Target, the protein component of ribonuclease P from Candidatus Woykebacteria: MLPKDKRLNLKREISRIKKFGRRIESPLFSLLILDSSENPTKIGTITSSKLGGAVERNKARRVLSNLVEKNYGQLPVGVKIVLIAKKMLLESNNEEINAQFNSVLSKIHRRY

Starting binder, a nanobody (VHH) of 114 residues: QVQLVETGGGLVQPGGSLRLSCTASGFTGNNYALTWYRQAPGKQRELVAVILFSTNEINYTDSVRGRFTISRDNTKNMVYLQMNSLKPEDTAVYYCNVGQSTSWGQGTQVTVSS

Here is the predicted structure of the unmutated complex.
Amino acid sequence: MLPKDKRLNLKREISRIKKFGRRIESPLFSLLILDSSENPTKIGTITSSKLGGAVERNKARRVLSNLVEKNYGQLPVGVKIVLIAKKMLLESNNEEINAQFNSVLSKIHRRY
Amino acid sequence: QVQLVETGGGLVQPGGSLRLSCTASGFTGNNYALTWYRQAPGKQRELVAVILFSTNEINYTDSVRGRFTISRDNTKNMVYLQMNSLKPEDTAVYYCNVGQSTSWGQGTQVTVSS
Repeated sequence: MLPKDKRLNLKREISRIKKFGRRIESPLFSLLILDSSENPTKIGTITSSKLGGAVERNKARRVLSNLVEKNYGQLPVGVKIVLIAKKMLLESNNEEINAQFNSVLSKIHRRY
Repeated sequence: QVQLVETGGGLVQPGGSLRLSCTASGFTGNNYALTWYRQAPGKQRELVAVILFSTNEINYTDSVRGRFTISRDNTKNMVYLQMNSLKPEDTAVYYCNVGQSTSWGQGTQVTVSS
């Protein structure tokens, strides 16, 4: 799990990130990213009741938390990121999860 | 403990070229980005170029795209920034950073004299 200073307060920040952030989709999760120029880069995760009960939501939260922790050093500096679990995340193995995250990483660093 | 050393800065005329080098040590694995930033006096530090170590994907800020080239030499643990067609607005101290490190090097001064 990331240190507290690298975690978003979703209650306070999610509306602005949804409204002004860039959205990147994958089959396993959605990613929202907002340039903030604030350090350190902060990350939040959303696991909704659409995933199932507490067991499913806790599993999805652990999977996303591990993914974020592993890849923190590859994210841009000064951004706010939210990952939103999709049901297929719970049905995928680690290899597919990592492949999908790498695809999203490439899109995070691209600009139009 | 991450250590970052930037070299290769100098004074050049507009239209000139420089090659910056970054030696980054004190980390393990390949789940890191190496990013070049620059900071002009009185301005915030801004991103210039990035290379992802896991995929070797590269990206640039718009103001340098087509003029600057980031590259990596894995055998020497070095990352380079080739800067061509330099302009006075490229004048800044250039820094590299790896893995969201809070330890910054001293940077290397690039001055484009007009």

The site comprises two helical stretches of the target, Lys70 to Gln74 and Asn102 to His109, with nearby loop residues including Thr41 and Leu75 to Val77. The binder's CDR1 meets the first stretch, CDR2 lies mainly along the second, and CDR3 reaches Tyr72 and the Leu75 to Val77 loop. Numbering is sequential along each chain, without an antibody scheme. All structures and binding outcomes here are predicted rather than measured. Each mutant is made from, and compared with, the best design so far, called the template.

With leucine in place of Ala33, the predicted interaction is severely undermined. In the template, this CDR1 alanine packs against target Gln74 and forms a main-chain hydrogen bond with target Gly73. The mutant has no reliable docked structure, plausibly because leucine is too large for a place where the backbones meet. Ala33 stays.

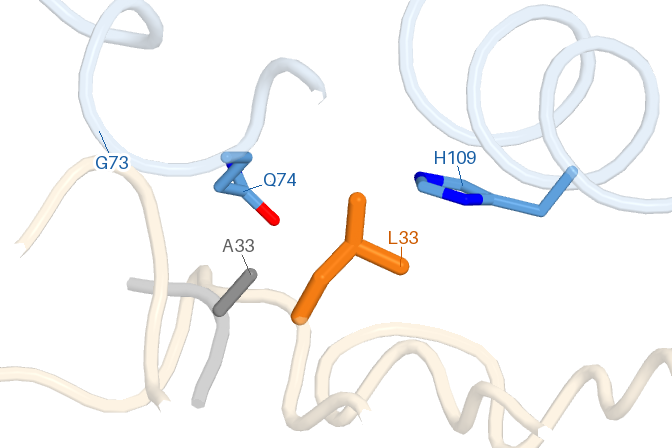
Leucine in place of Ala33 beside target Gly73, Gln74 and His109, with the old side chain in gray, the new one in orange and target residues in blue. In every panel, a dashed line is a polar contact in that particular model; a bond that most other predictions lack is treated as absent in the text.

In the mutant with glutamine in place of Tyr32, the binder's modelled hold is stronger. Both side chains only graze target Gly73 and Gln74, but neighbouring binder Asn31 gains a hydrogen bond to the backbone of target Lys70. The benefit may therefore be indirect, arising from how CDR1 settles. This mutant becomes the template.

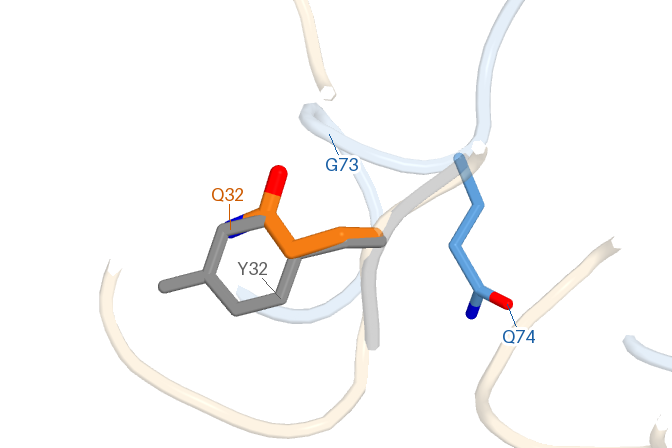
Glutamine in place of Tyr32, with target Gly73 and Gln74.

For asparagine in place of Gln100, the predicted affinity improves. The CDR3 glutamine packs against target Tyr72 and Val77 and hydrogen-bonds to the backbone of Leu75 and Pro76. Asparagine keeps these contacts, adds hydrogen bonds to target Thr41 and the Tyr72 backbone, and packs against Gly73. An amide, being both donor and acceptor, suits such exposed main chain. Elsewhere, binder Tyr37 bonds to the target Val77 backbone, binder Trp104 meets Val77, and binder Thr102 meets target Pro40. Asn100 is carried forward.

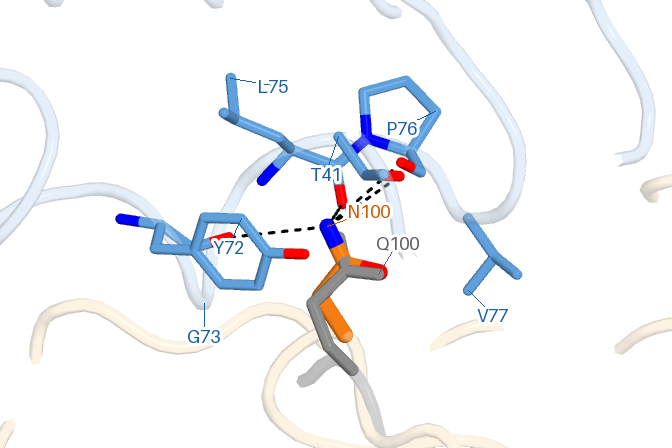
Asparagine in place of Gln100, with target Thr41, Tyr72, Gly73 and Leu75 to Val77.

Incorporating valine in place of Ala33 is expected to reduce affinity. Valine preserves the contacts with target Gly73 and Gln74 and also reaches His109. However, binder Tyr37 loses its bond to target Val77, and binder Asn100 loses its bond to Thr41 and its packing on Gly73. As with leucine, extra bulk seems to interfere with close approach, and alanine is retained.

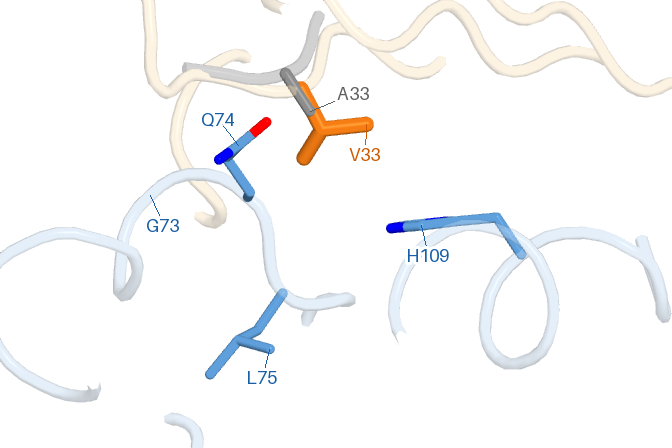
Valine in place of Ala33, with target Gly73, Gln74, Leu75 and His109.

With arginine in place of Leu52 and tyrosine in place of Glu57, the binder is predicted to bind far worse. In CDR2 of the template, Leu52 rests on target Leu105 and His109, while Glu57 packs against and hydrogen-bonds to target Ser106. No dependable complex emerges. A charge on the partly hydrophobic Leu105 patch could be costly, but this mutant cannot separate the substitutions, and neither is adopted.

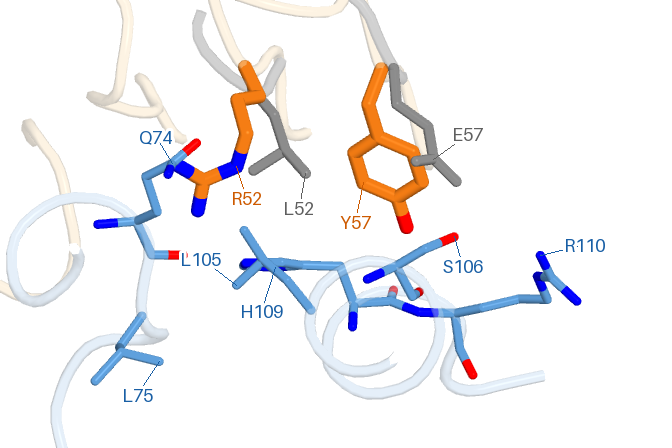
Arginine in place of Leu52 and tyrosine in place of Glu57, overlaid on the template pose, with target Leu105, Ser106 and His109.

With lysine in place of Asn100, the computed interaction is greatly weakened. The model cannot place the binder with confidence. Lysine is longer and can only donate hydrogen bonds through its side chain, so it probably cannot reproduce the amide's network with target Thr41, Tyr72, Leu75 and Pro76. The template stands.

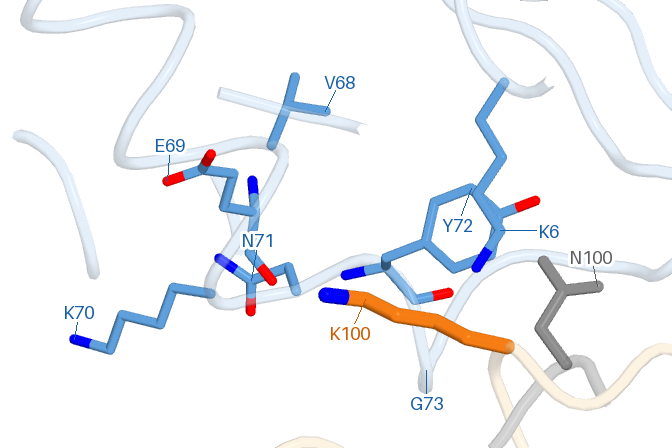
Lysine in place of Asn100, overlaid on the template pose, with target Lys6 and Val68 to Gly73.

In the mutant with phenylalanine in place of Gln32 and lysine in place of Leu52, the predicted hold is much weaker. Binder Gln32 has only marginal contact with the target, whereas Leu52 covers target Leu105 and His109. The docking becomes uncertain. A positive charge at position 52 is again a suspect, although phenylalanine may contribute, and both are discarded.

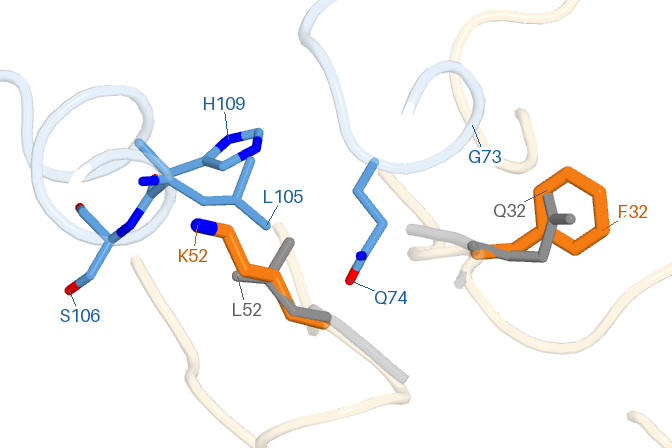
Phenylalanine in place of Gln32 and lysine in place of Leu52, overlaid on the template pose, with target Gly73, Gln74, Leu105 and His109.

For glutamate in place of Asn31, the modelled affinity declines sharply. The asparagine packs against target Lys70 and Gln74 and hydrogen-bonds to the Lys70 backbone; the mutant yields no credible binding mode. A nearby lysine might seem to invite an acid, but glutamate is longer and cannot donate a side-chain hydrogen bond to a backbone carbonyl, which may explain the loss. Asn31 stays.

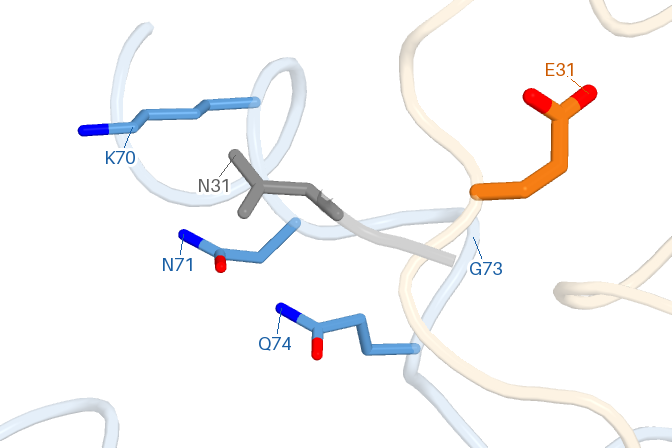
Glutamate in place of Asn31, overlaid on the template pose, with target Lys70, Asn71, Gly73 and Gln74.

Incorporating leucine in place of Thr55 and arginine in place of Asn100 is predicted to cut affinity heavily. Binder Thr55 only brushes target Asn102, while binder Asn100 is extensively hydrogen-bonded. The complex is no longer well defined. Given the lysine result, arginine is the likelier cause, though it is not tested alone. The template is unchanged.

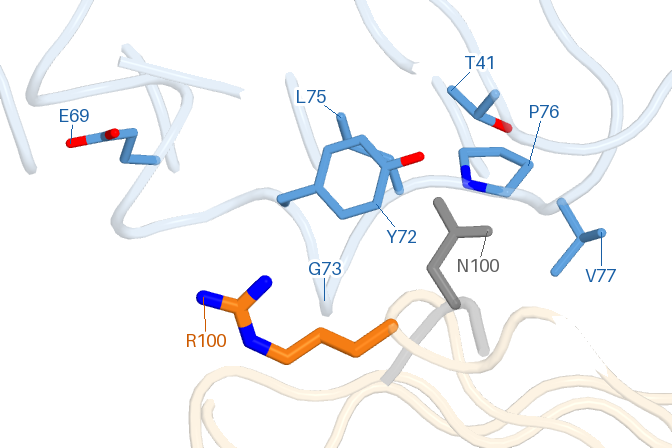
Arginine in place of Asn100, with target Thr41, Tyr72, Gly73 and Leu75 to Val77.

With aspartate in place of Asn97 and asparagine in place of Gly99, the binder ends up binding far worse in the prediction. In CDR3 of the template, Asn97 packs against target Val77, and Gly99 skims target Tyr72 and Gly73. No firm orientation is found. Either a charge against valine or a side chain where there was none could be responsible. Neither substitution is kept.

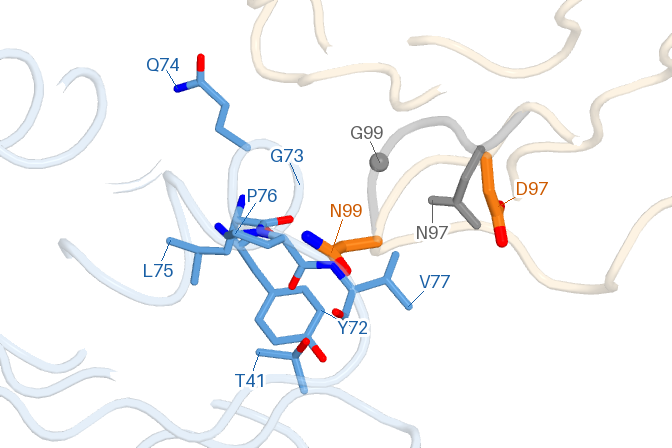
Aspartate in place of Asn97 and asparagine in place of Gly99, overlaid on the template pose, with target Tyr72, Gly73 and Val77.

With threonine in place of Asn100, the predicted interaction is badly undermined. The hydrogen bonds at this position disappear, leaving glancing contact with target Lys6, Tyr72 and Gly73. Binder Tyr37 and Thr102 also release target Val77 and Pro40, respectively. New contacts, a main-chain bond from binder Asn31 to target Gln74 and packing of binder Gln32 on Gly73, do not compensate. A short hydroxyl side chain apparently cannot stand in for the amide, which is retained.

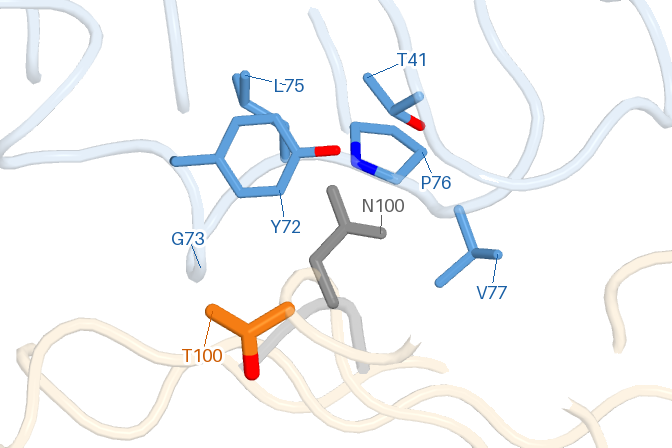
Threonine in place of Asn100, with target Thr41, Tyr72, Gly73 and Leu75 to Val77.

In the mutant with isoleucine in place of Phe53, the computed hold is essentially unchanged. Neither residue makes persistent contact with the target, consistent with this CDR2 side chain lying outside the interface. The template keeps Phe53.

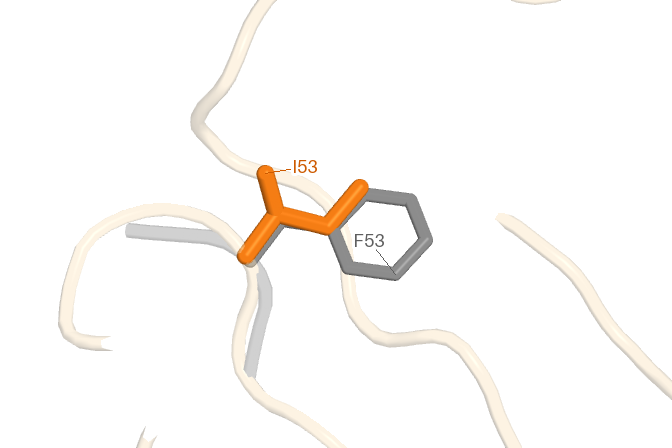
Isoleucine in place of Phe53, with no target residue near enough to be drawn.

For glutamine in place of Gly99, the predicted affinity falls steeply. The glycine makes only slight contact with target Tyr72 and Gly73, yet the mutant has no trustworthy docked structure. Glycine may leave necessary room, or permit a backbone conformation that positions binder residue 100. It stays.

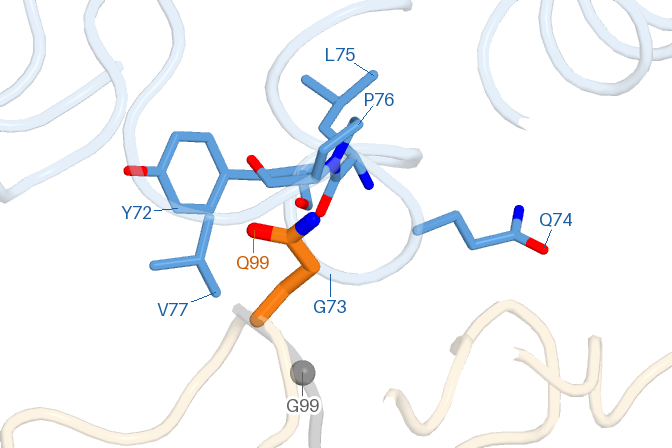
Glutamine in place of Gly99, overlaid on the template pose, with target Tyr72 to Val77.

Incorporating aspartate in place of Asn100 is expected to reduce affinity greatly. Aspartate loses the hydrogen-bond network and merely grazes target Lys6, Tyr72 and Gly73. Binder Thr102 leaves target Pro40, although binder Gln32 gains packing on Gly73. Since aspartate is nearly the same shape as asparagine, the missing donor or the added charge is the probable cause. The substitution is dropped.

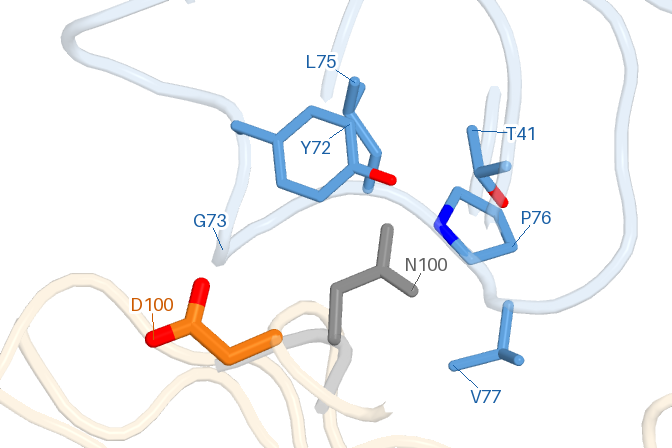
Aspartate in place of Asn100, with target Thr41, Tyr72, Gly73 and Leu75 to Val77.

With glycine in place of Leu52 and leucine in place of Phe53, the binder is modelled as binding far worse. Its placement becomes unreliable. Glycine removes the side chain that covers target Leu105 and His109, whereas binder position 53 has no lasting contact and tolerates isoleucine. This points to the loss of Leu52 without proving it. The template stands.

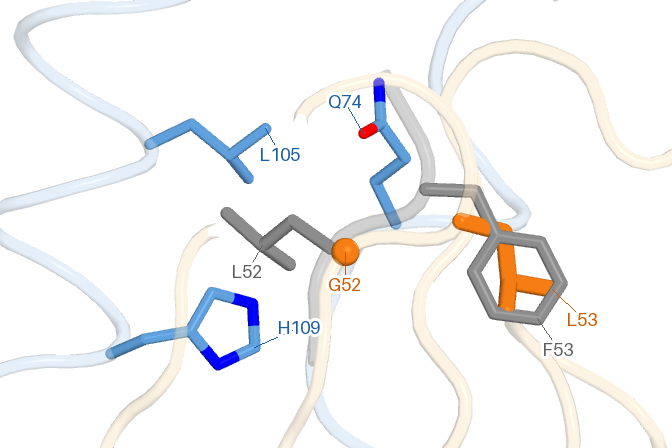
Glycine in place of Leu52 and leucine in place of Phe53, overlaid on the template pose, with target Gln74, Leu105 and His109.

With serine in place of Val50 and leucine in place of Asn100, the predicted interaction is severely weakened. No convincing complex forms in the model. Serine shrinks the nonpolar CDR2 surface against target His109, and leucine offers no side-chain hydrogen bonds to the target backbone. Either could account for the result, and neither is kept.

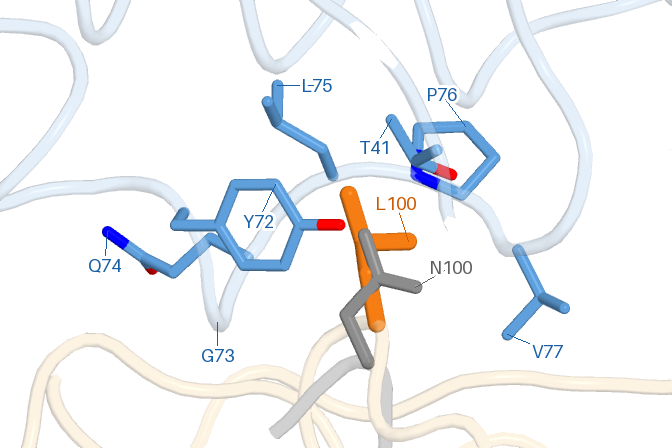
Leucine in place of Asn100, overlaid on the template pose, with target Thr41 and Tyr72 to Val77.

In the mutant with tyrosine in place of Glu57 and glutamine in place of Asn100, the predicted hold is stronger. Tyrosine, like glutamate, packs against target Ser106, but its hydrogen bond goes to that residue's backbone. Nearby, binder Thr55 now packs on target Asn102, and binder Asn59 bonds to the backbone of target His109. The restored glutamine keeps asparagine's hydrogen-bond partners, including target Thr41 and the Tyr72 backbone, which it lacked at the start. It gives up packing on Gly73, while binder Tyr37 and Thr102 release target Val77 and Pro40. Closer seating of CDR2 may outweigh these losses, though neither substitution can be credited alone. Tyr57 is tolerated here, which casts further suspicion on Arg52 in the earlier pairing. This mutant becomes the template.

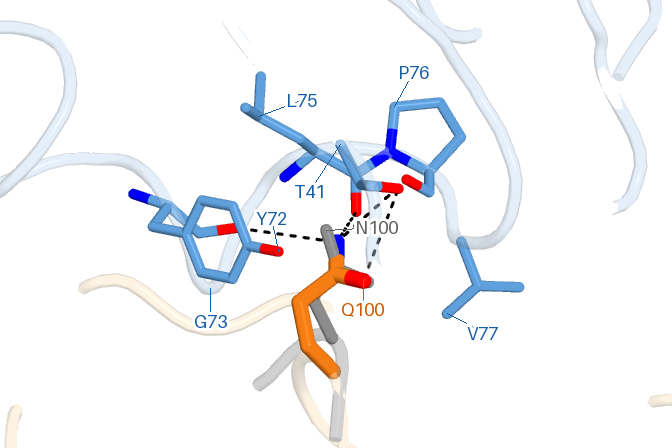
Glutamine in place of Asn100, with target Thr41, Tyr72, Gly73 and Leu75 to Val77.

For tryptophan in place of Gln100, the computed affinity declines markedly. The binder no longer docks with any certainty. A bulky indole presumably cannot fit against target Tyr72 and Val77 while supplying the amide's hydrogen bonds. Gln100 stays.

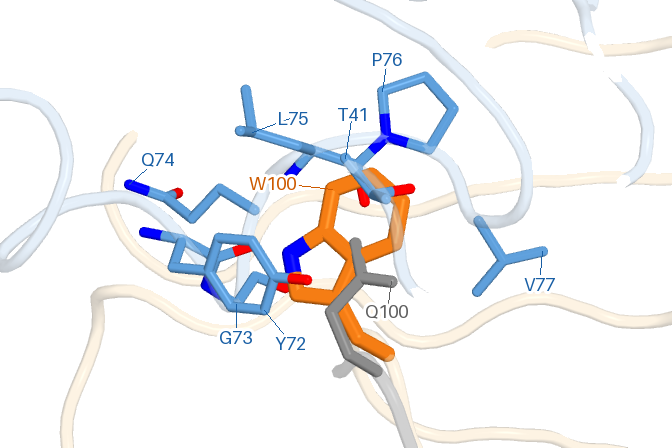
Tryptophan in place of Gln100, overlaid on the template pose, with target Thr41 and Tyr72 to Val77.

The best design overall carries glutamine in place of Tyr32 and tyrosine in place of Glu57, with position 100 back at its original glutamine. It has a confidently modelled interface and is predicted to bind far better than the starting nanobody.

Final binder: QVQLVETGGGLVQPGGSLRLSCTASGFTGNNQALTWYRQAPGKQRELVAVILFSTNYINYTDSVRGRFTISRDNTKNMVYLQMNSLKPEDTAVYYCNVGQSTSWGQGTQVTVSS

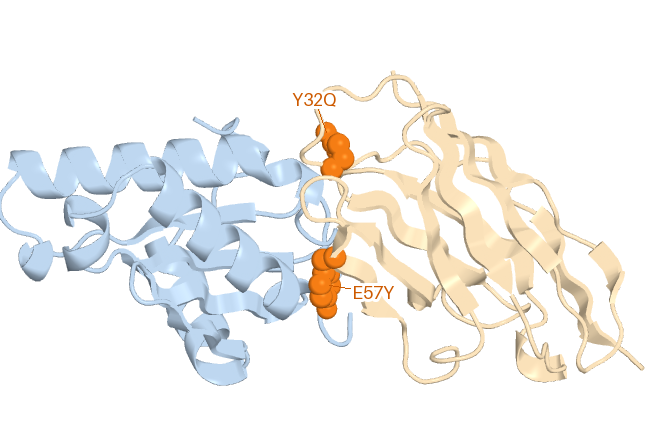
The final complex, with the target in pale blue, the binder in pale orange and side chains that differ from the start as orange spheres.

Against this target, the predictions favor a binder that satisfies exposed backbone with neutral polar groups. Binder position 100 needs an amide, asparagine or glutamine, to engage target Thr41 and the main chain of Tyr72, Leu75 and Pro76. Binder Asn31, Tyr57 and Asn59 similarly bond to the backbone of target Lys70, Ser106 and His109, respectively, and binder Ser54 bonds to target Gln74. Small residues, Ala33 and Gly99, are favored beside target Gly73, with glutamine preferred over tyrosine at binder position 32. Binder Val50 and Leu52 supply nonpolar packing on target His109 and, for Leu52, Leu105, although their importance is inferred from double mutants. Binder position 53 accepts either phenylalanine or isoleucine. The predictions disfavor added bulk at binder positions 33 and 99, glutamate at 31, every non-amide tried at 100, and probably a positive charge or loss of the side chain at 52.